# Redesigning a nanobody against a bacterial thiol peroxidase

## The starting pose

The target is a thiol peroxidase from Bacillales, an enzyme that reduces peroxides; the sequence shown may be one domain of it. The binder is a nanobody, and both chains are numbered sequentially from their first residue.

Target sequence: MASVTFKENPVTLVGNEVKVGDSAPDFTVLTNDLQEVKLSDFNGVRIISVVPSVDTGVCAVQTKRFNDEVANLDNVSVLTISVDLPFAQARWANEKGLEQARIFSDHRDLSFGEAYGVVIQELRLLSRSVFVVDSDNKIVHVEYVSEVTNHPDYEKALEAAKQAK

Starting binder sequence: QVQLQESGGGLVQAGGSLRLSCAASGTLDGVYLEGWYRQAPGKERELVAGIFFDGSTNYADSVKGRFTISRDNAKNTVYLQMNSLKPEDTAVYYCAVWLRTEDEDPFFDVYWGQGTQVTVSS

In silico complex, binder last:
Amino acid sequence: MASVTFKENPVTLVGNEVKVGDSAPDFTVLTNDLQEVKLSDFNGVRIISVVPSVDTGVCAVQTKRFNDEVANLDNVSVLTISVDLPFAQARWANEKGLEQARIFSDHRDLSFGEAYGVVIQELRLLSRSVFVVDSDNKIVHVEYVSEVTNHPDYEKALEAAKQAK
Amino acid sequence: QVQLQESGGGLVQAGGSLRLSCAASGTLDGVYLEGWYRQAPGKERELVAGIFFDGSTNYADSVKGRFTISRDNAKNTVYLQMNSLKPEDTAVYYCAVWLRTEDEDPFFDVYWGQGTQVTVSS
């Protein structure tokens, strides 16, 4: 499992770690309107942007950065995932001016978190991470952020998305 | 602001049992998780067992069925009952408390005990 810290304290990730080259595991998450969606419902290149909670300051920057950068790219989607309740995500998006961002809730089943090995057992939150999946459903970028309170490598993830087919 | 005192470690033969205790003092409002971790020489510290604020528990696969975590709220003490001990369980055992803070980001603090040695002889 990837080695991850929270405020320099070790945390325990649970689930199945993924690697570049893997077929992207499917998962079921909830929209703000409580509808089930799966990764397989989206076509093209998908950036999966994972945040521990919308209550963290890094989350707003992370969400805005990916969504702004892909706005000019054809066939690239950003899926933002946290374990917050769908209603909390909706309120947060409205308050932050991020209503166009697609944010999904993994709170009910941890379907995404277990499939990608990002559940922080101690907190039952998702570890900060970024995945890029190409149009053939192949994982082309993986980052488990080593210190949960730090930003991910935006440039590397965005470059992978631009080069993906 | 939270102090943790482990006790109950020691030397035991394989197949034996030990009970570790972690007594907590200080400001304990907002405890989210109380856990036992262990660290063998040359290895990373790993979560062995945890008990959450709601009483639910989790265990590392290597100890399931042998170890039991429990809490006595009146004494602010968490126990780890370790049965059917194996030489592979030899480690320094640490208790930890994950405490919700009022800080906006991040909103947890972690407090650690000093550790107690458990040695399981073959």
């Amino acid at each position: 499992m990837a080695s991850v810290t929270f405020k320099e304290n070790p945390v325990t990730l649970v689930g199945n770690e993924v690697k570049v080259g893997d077929s992207a595991p499917d998962f079921t998450v909830l929209t703000n309107d409580l509808q089930e969606v799966k990764l397989s419902d989206f076509n093209g290149v998908r950036i999966i942007s994972v945040v521990p909670s919308v209550d963290t300051g890094v989350c707003a920057v992370q969400t805005k950065r990916f969504n702004d950068e892909v706005a000019n790219l054809d066939n690239v989607s950003v899926l933002t995932i946290s374990v917050d309740l769908p209603f909390a995500q909706a309120r947060w998006a409205n308050e932050k001016g991020l209503e166009q961002a697609r944010i999904f809730s993994d709170h009910r089943d941890l379907s995404f978190g277990e499939a990608y090995g990002v559940v922080i057992q101690e907190l039952r939150l998702l570890s900060r991470s970024v995945f890029v999946v190409d149009s053939d459903n192949k994982i082309v970028h993986v980052e488990y952020v080593s210190e949960v309170t730090n930003h991910p490598d935006y440039e590397k993830a965005l470059e992978a998305a631009k080069q993906a087919k | 602001q939270v102090q943790l005192q482990e006790s109950g470690g020691g030397l035991v033969q394989a197949g034996g049992s030990l009970r570790l205790s972690c007594a907590a003092s200080g400001t304990l409002d907002g405890v989210y998780l109380e856990g036992w971790y262990r660290q063998a020489p040359g290895k990373e510290r790993e979560l062995v067992a945890g008990i959450f604020f709601d009483g639910s528990t989790n265990y590392a696969d290597s100890v399931k069925g042998r170890f039991t975590i429990s809490r006595d709220n009146a004494k602010n003490t968490v126990y780890l009952q370790m049965n059917s001990l194996k030489p592979e369980d030899t480690a320094v055992y640490y208790c930890a408390v994950w405490l919700r803070t009022e800080d906006e980001d991040p909103f947890f603090d972690v407090y650690w005990g000093q550790g107690t040695q458990v040695t399981v002889s073959s």

Nothing here was made or tested in a laboratory: every structure and every binding outcome is a computed prediction.

In the modelled starting pose, CDR3 does most of the work. The binder's W98 lies against the target's F6, V11, E122 and L123, and F108 covers F6 and L123 while its backbone hydrogen-bonds to K7. D109 forms a salt bridge with K7, V110 rests on N9, and D105 reaches the backbone of G57. CDR1 and CDR2 sit over the target's 121–124 loop. Framework residues Y37 and W112 hydrogen-bond to E122 and N9.

Each variant below is compared with the current lead, the best design so far.

## CDR1 and CDR2 over the 121–124 loop

Problem: The binder's Y32 packs on the target's L123 and hydrogen-bonds to its backbone, while N58 packs on Q121. What would you expect if Y32F + N58S were applied to the starting design and tested against the target?

Solution: Expect roughly unchanged predicted binding; the starting design stays the current lead. F32 keeps the packing on L123 but lacks the hydroxyl needed for the hydrogen bond. S58 gains a hydrogen bond to Q121, which may offset that loss.

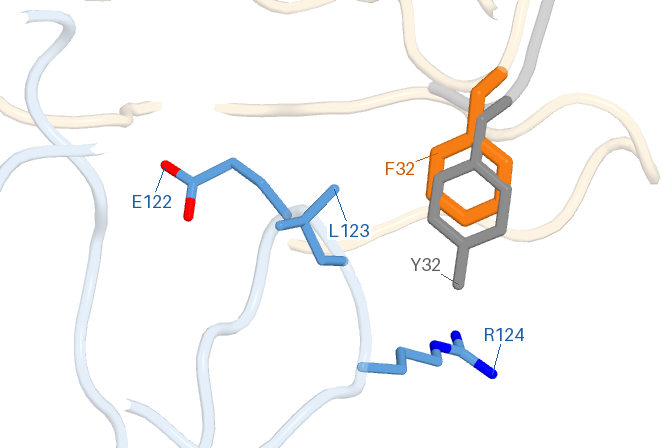
Close-up of Y32F with the target's E122, L123 and R124; the old side chain is gray, the new one orange and the target's residues blue. Here and below, any dashes link polar atoms that lie close in one sampled model; the text follows the consensus of the predictions, so the two can differ.

## The CDR3 loop

Problem: V110 is a small hydrophobic residue resting on the target's N9. How does the V110I variant stack up against the current lead on binding?

Solution: Behind it, by prediction, so V110 stays. I110 still packs on N9, and N58 even picks up a hydrogen bond to Q121. The contacts don't explain the drop; the extra bulk may simply fit poorly.

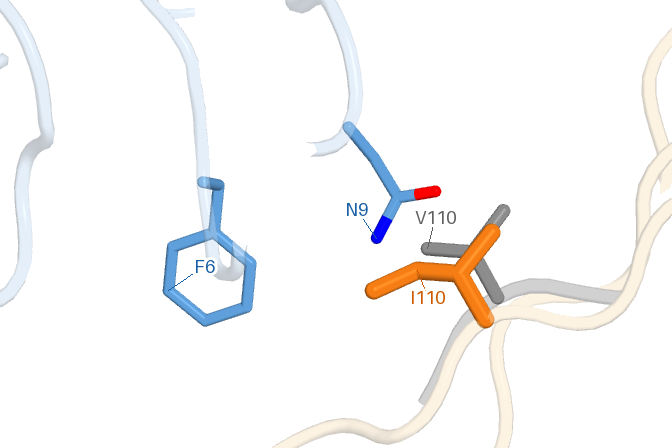
Close-up of V110I with the target's F6 and N9.

Problem: W98 spreads over the target's F6, V11, E122 and L123, and P106 packs on F6, K7 and T149. Would W98R + P106H be a gain or a loss for binding to the target?

Solution: A loss, and a large one, the model predicts. The current lead is unchanged. The binder no longer settles into a confident position, so no new contacts can be read. Replacing a broad aromatic with a charged chain at a largely hydrophobic patch is a likely cause, but the two mutations aren't separated.

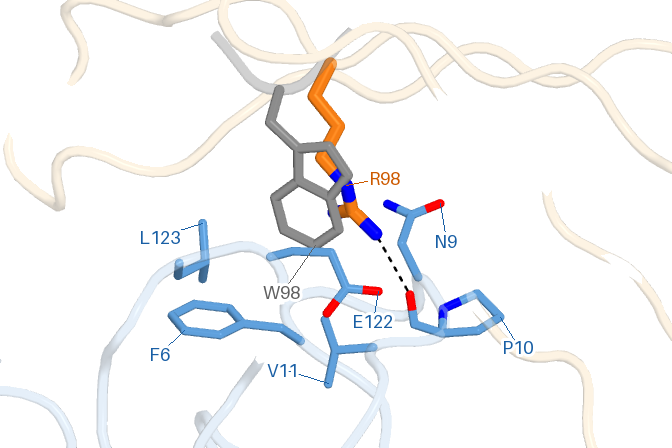
Close-up of W98R with the target's F6, N9, P10, V11, E122 and L123.

Problem: D105 packs on the target's T56 and hydrogen-bonds to the backbone of G57. F107 also packs on T56, and F108 covers F6 and L123 while its backbone bonds to K7. Judge the D105E + F107Y + F108N variant: does binding to the target drop?

Solution: Yes, it is predicted to drop sharply, and all three mutations are set aside. Again the model finds no dependable placement. F108N puts a polar side chain where an aromatic one met F6 and L123, which may contribute, though no single mutation can be blamed.

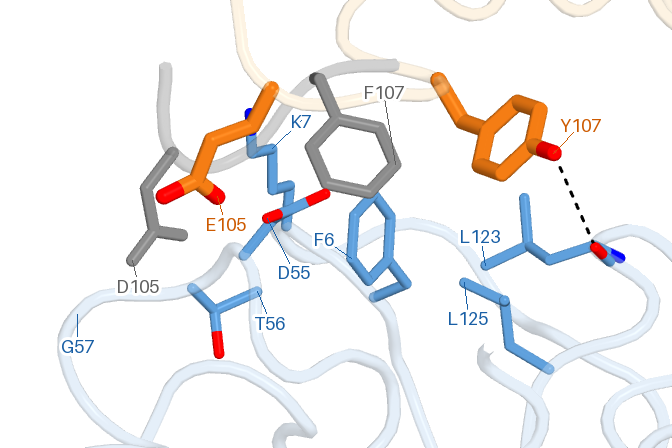
Close-up of D105E and F107Y with the target's F6, K7, D55, T56, G57, L123 and L125.

Problem: F53 has no steady contact with the target, and F107 packs on T56. When you have a moment, I would like to know how the F53W + F107M variant compares with the current lead in its affinity for the target.

Solution: It outperforms the current lead in predicted affinity and replaces it, so W53 and M107 carry forward. W53 still makes no steady contact, and M107 only grazes the target's F6, S53, D55 and T56. These contacts don't account for the gain, nor do they show which mutation matters.

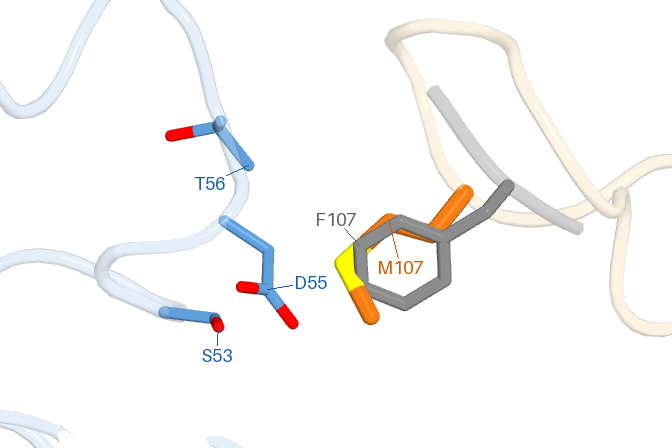
Close-up of F107M with the target's S53, D55 and T56.

## From CDR1 across to K7 and N9

Problem: Y32 packs on the target's L123 and bonds to its backbone, Y59 has no steady contact, and D109 forms a salt bridge with K7. What would you expect if Y32F + Y59R + D109W were applied to the binder?

Solution: Expect much weaker binding, according to the prediction; the current lead keeps its place. The pose is lost, so no replacement contacts can be trusted. D109W swaps a small acid for a large ring beside K7, a plausible cause, but the trial doesn't isolate it.

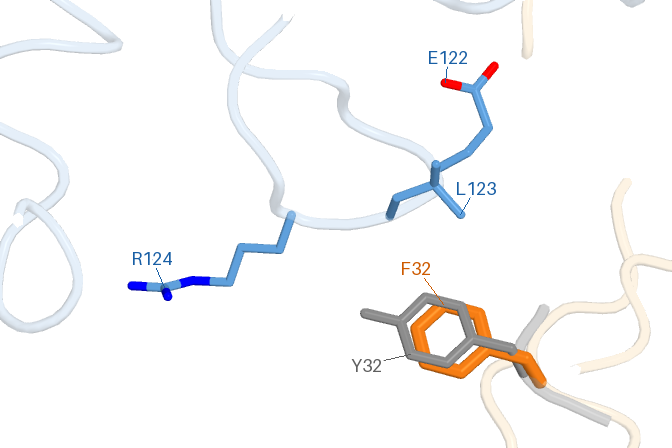
Close-up of Y32F with the target's E122, L123 and R124.

Problem: L33 packs on the target's E122, while F52 packs on E122 and R124. How does the L33R + F52E variant stack up against the current lead on binding?

Solution: Behind it, the model predicts, and neither mutation is kept. R33 still packs on E122, but E52 makes only slight contact there. L47 gains packing on T12, while Y32 and S56 lose their hydrogen bonds to L123's backbone and R124, and N58 leaves Q121. Setting E52 near the like-charged E122 may hurt.

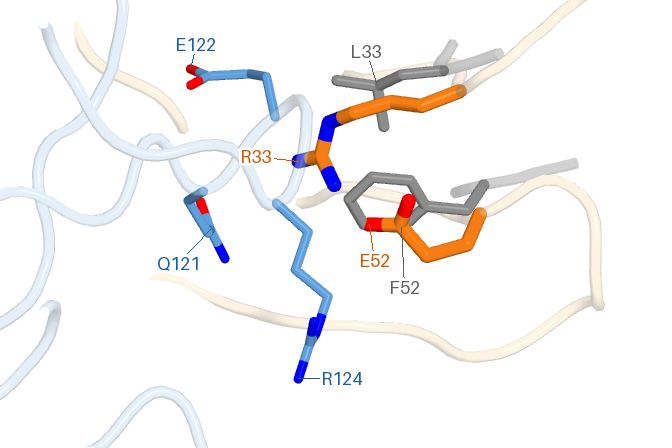
Close-up of F52E and L33R with the target's Q121, E122 and R124.

Problem: N58 packs on the target's Q121, and V110 packs on N9. Would N58R + V110R be a gain or a loss for binding to the target?

Solution: A large loss, in the model's estimate, so both original residues remain. No reliable pose emerges. Two long, charged side chains replace smaller, uncharged ones, and they may be hard to accommodate; which does more harm is unknown.

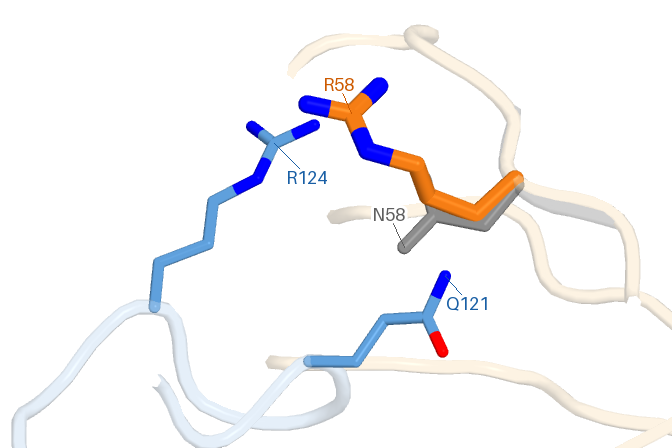
Close-up of N58R, the variant laid onto the earlier design's pose, with the target's Q121 and R124.

## CDR3 packing and its CDR2 neighbour

Problem: V110I returns, now on a lead carrying W53 and M107. V110 still packs on the target's N9. Judge the V110I variant: does binding to the target drop?

Solution: Yes, it drops in the prediction, and V110 stays. I110 packs on both F6 and N9, and M107 now packs on T56. More contact comes with a worse outcome, so the contacts don't explain it; as before, the added bulk may be unwelcome.

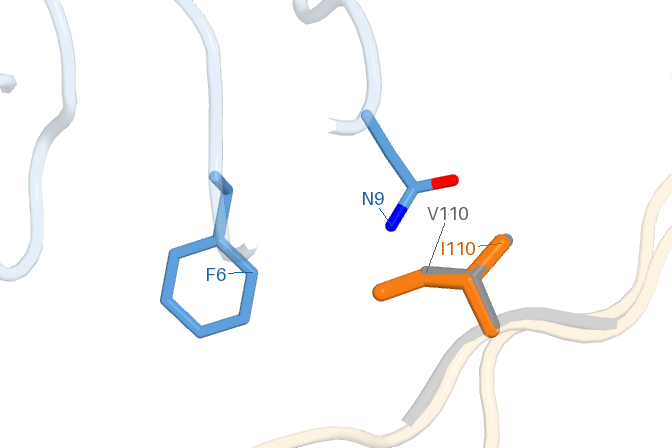
Close-up of V110I with the target's F6 and N9.

Problem: F52 packs on the target's E122 and R124. F108 packs on F6 and L123, with its backbone bonded to K7. When you have a moment, I would like to know how the F52G + F108Y variant compares with the current lead in its affinity for the target.

Solution: It falls short of the current lead in predicted affinity, and neither mutation is adopted. Y108 keeps all of F108's contacts. G52 has no side chain to cover E122 and R124, and S56 loses its hydrogen bond to R124. That lost coverage may matter, but a cost from Y108 can't be excluded.

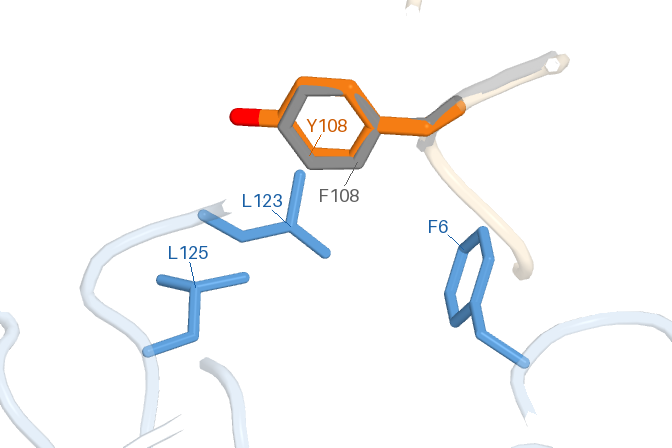
Close-up of F108Y with the target's F6, L123 and L125.

Problem: Now F108 is changed by itself, starting from the same packing on the target's F6 and L123 and the same backbone bond to K7. What would you expect if F108T were applied to the binder?

Solution: Expect weaker binding, the model suggests; F108 remains in the lead. The binder takes up a different pose, in which T108 has no steady contact with the target. Threonine is small and not aromatic, so it probably can't replace phenylalanine's packing.

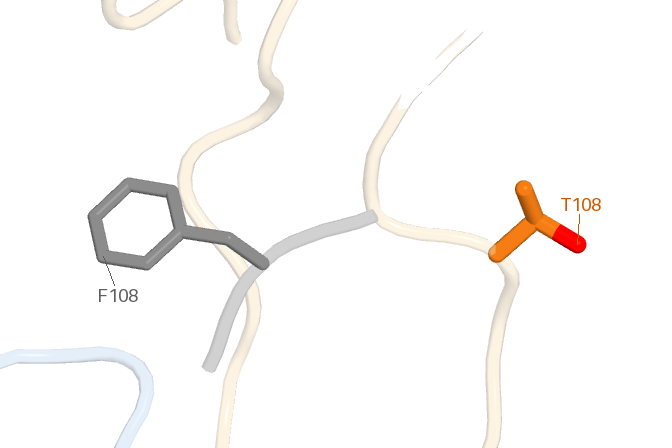
Close-up of F108T, the old binder laid onto the new pose, with no target residue close enough to be drawn.

## W or Y at position 32, and the K7 contact

Problem: Y32 packs on the target's L123 and hydrogen-bonds to its backbone. How does the Y32W variant stack up against the current lead on binding?

Solution: Ahead of it, by prediction, and W32 carries forward in a new lead. W32 hydrogen-bonds to the backbone of E122 instead. Tryptophan offers a larger aromatic surface while keeping a polar group, which may help, although the listed contacts don't clearly explain the gain.

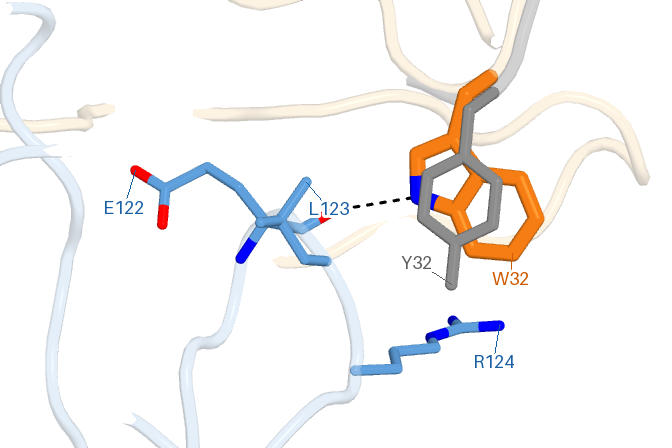
Close-up of Y32W with the target's E122, L123 and R124.

Problem: D109 forms a salt bridge with the target's K7. Would D109N be a gain or a loss for binding to the target?

Solution: Neither one, the prediction says, so the current lead stands with D109. N109 gives up the negative charge but hydrogen-bonds to K7, and M107 gains packing on S53. Keeping a polar partner for K7 may be enough here.

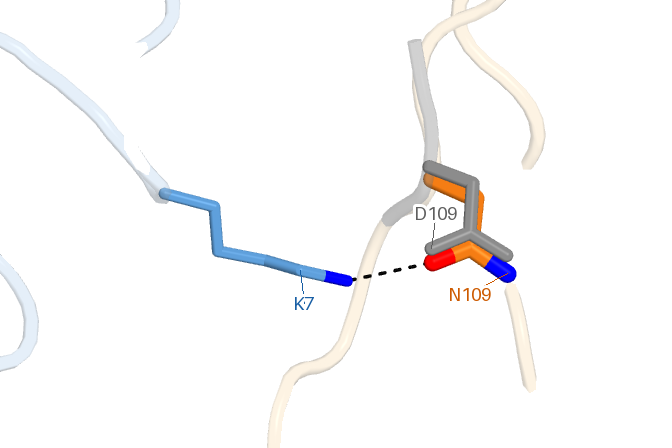
Close-up of D109N with the target's K7.

## Around R124 and K7

Problem: L33 packs on the target's E122, F52 on E122 and R124, and P106 on F6 and K7. Judge the L33Y + F52H + P106E variant: does binding to the target drop?

Solution: No, it climbs in the model's prediction, and all three mutations enter the new lead. Y33 still packs on E122. H52 packs on R124 and hydrogen-bonds to the backbone of Q121 and E122. E106 packs on K7 and forms a salt bridge with it. Elsewhere, D54 gains a salt bridge with R124, W32 adds a bond to L123's backbone, and L47 trades E122 for T12. The new opposite-charge pairs probably help, but credit can't be divided among the mutations.

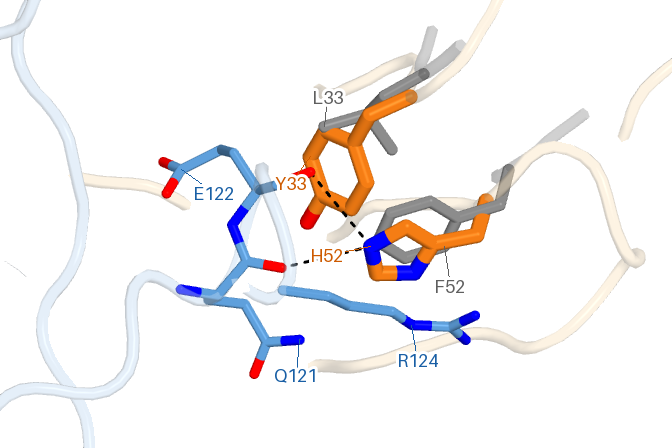
Close-up of F52H and L33Y with the target's Q121, E122 and R124.

Problem: S56 hydrogen-bonds to the target's R124, E104 makes slight contact with D55 and T56, and F108 packs on F6 and L123 with its backbone bonded to K7. When you have a moment, I would like to know how the S56R + E104F + F108Y variant compares with the current lead in its affinity for the target.

Solution: It falls short of the current lead in predicted affinity, and none of the three is kept. F104 packs on D55, and Y108 repeats F108's contacts. R56 has no steady contact, and H52 loses its bonds to Q121 and E122 and its packing on R124. A positive charge introduced near R124 may disturb this area, though the mutations came together.

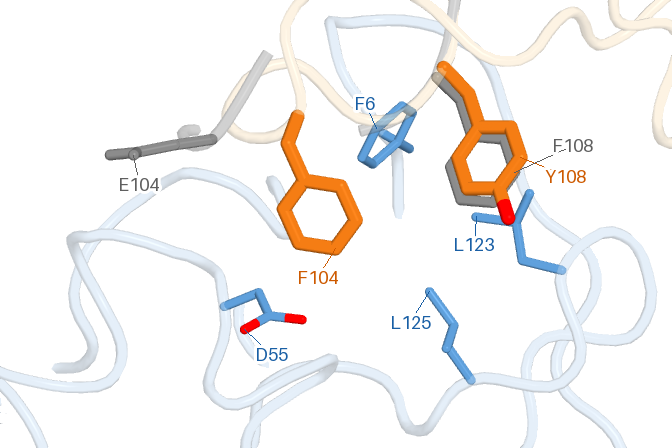
Close-up of F108Y and E104F with the target's F6, D55, L123 and L125.

Problem: Y33 packs on the target's E122, D54 forms a salt bridge with R124, and S56 hydrogen-bonds to R124. What would you expect if Y33E + D54A + S56R were applied to the binder?

Solution: Expect far weaker binding, the model predicts; the current lead is unchanged. E33 still packs on E122, A54 touches nothing steadily, and R56 sits close to R124. H52 again loses its contacts with Q121, E122 and R124. Like charges now face each other and a salt bridge is gone, a likely reason for the combined loss.

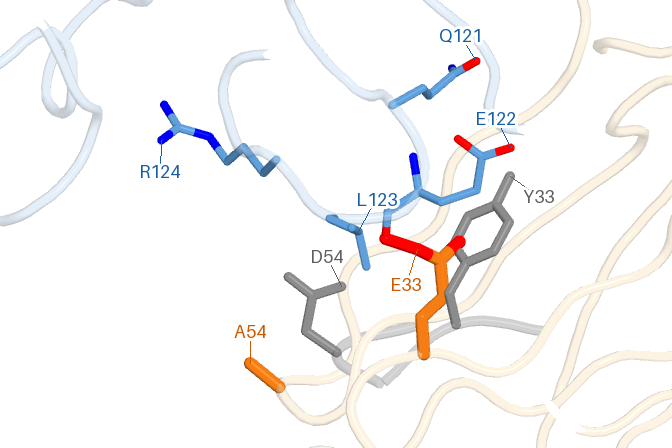
Close-up of Y33E and D54A with the target's Q121, E122, L123 and R124.

## The finished interface

The best design overall is the lead formed by L33Y + F52H + P106E, which also carries F53W, F107M and Y32W. It is predicted to bind far better than the starting design.

Final binder sequence: QVQLQESGGGLVQAGGSLRLSCAASGTLDGVWYEGWYRQAPGKERELVAGIHWDGSTNYADSVKGRFTISRDNAKNTVYLQMNSLKPEDTAVYYCAVWLRTEDEDEMFDVYWGQGTQVTVSS

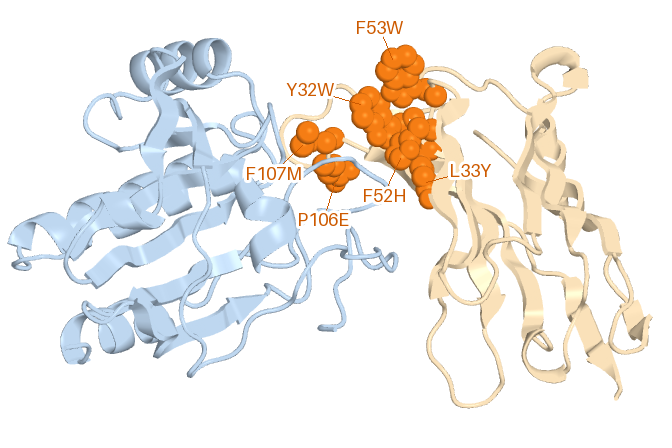
The whole final complex, target pale blue and binder pale orange, with the side chains that differ from the start as orange spheres.

## What this target wants from a binder

The predictions favor aromatic packing in the middle of the interface. F108 should stay phenylalanine: threonine alone does worse, and asparagine and tyrosine appear only in losing combinations. W98 covers the patch around F6, V11 and L123, and its one replacement, arginine, came in a losing pair. At position 32, tryptophan is favored over tyrosine; phenylalanine came out level alongside N58S.

Charge matters at the edges. The target's K7 suits acidic partners at 106 and 109, although asparagine also serves at 109. R124 suits D54 and the polar S56, and arginine at 56 is best avoided, having appeared in two losing combinations. Y33 and H52 suit the neighbouring loop, whereas acids there, near E122, occur only in losing variants.

Space appears limited beside N9. Valine is favored at 110, since isoleucine does worse twice and arginine belongs to a pair with a large loss. Combined mutations leave some of these lessons uncertain, so they are best read as preferences of the model, to be checked one position at a time.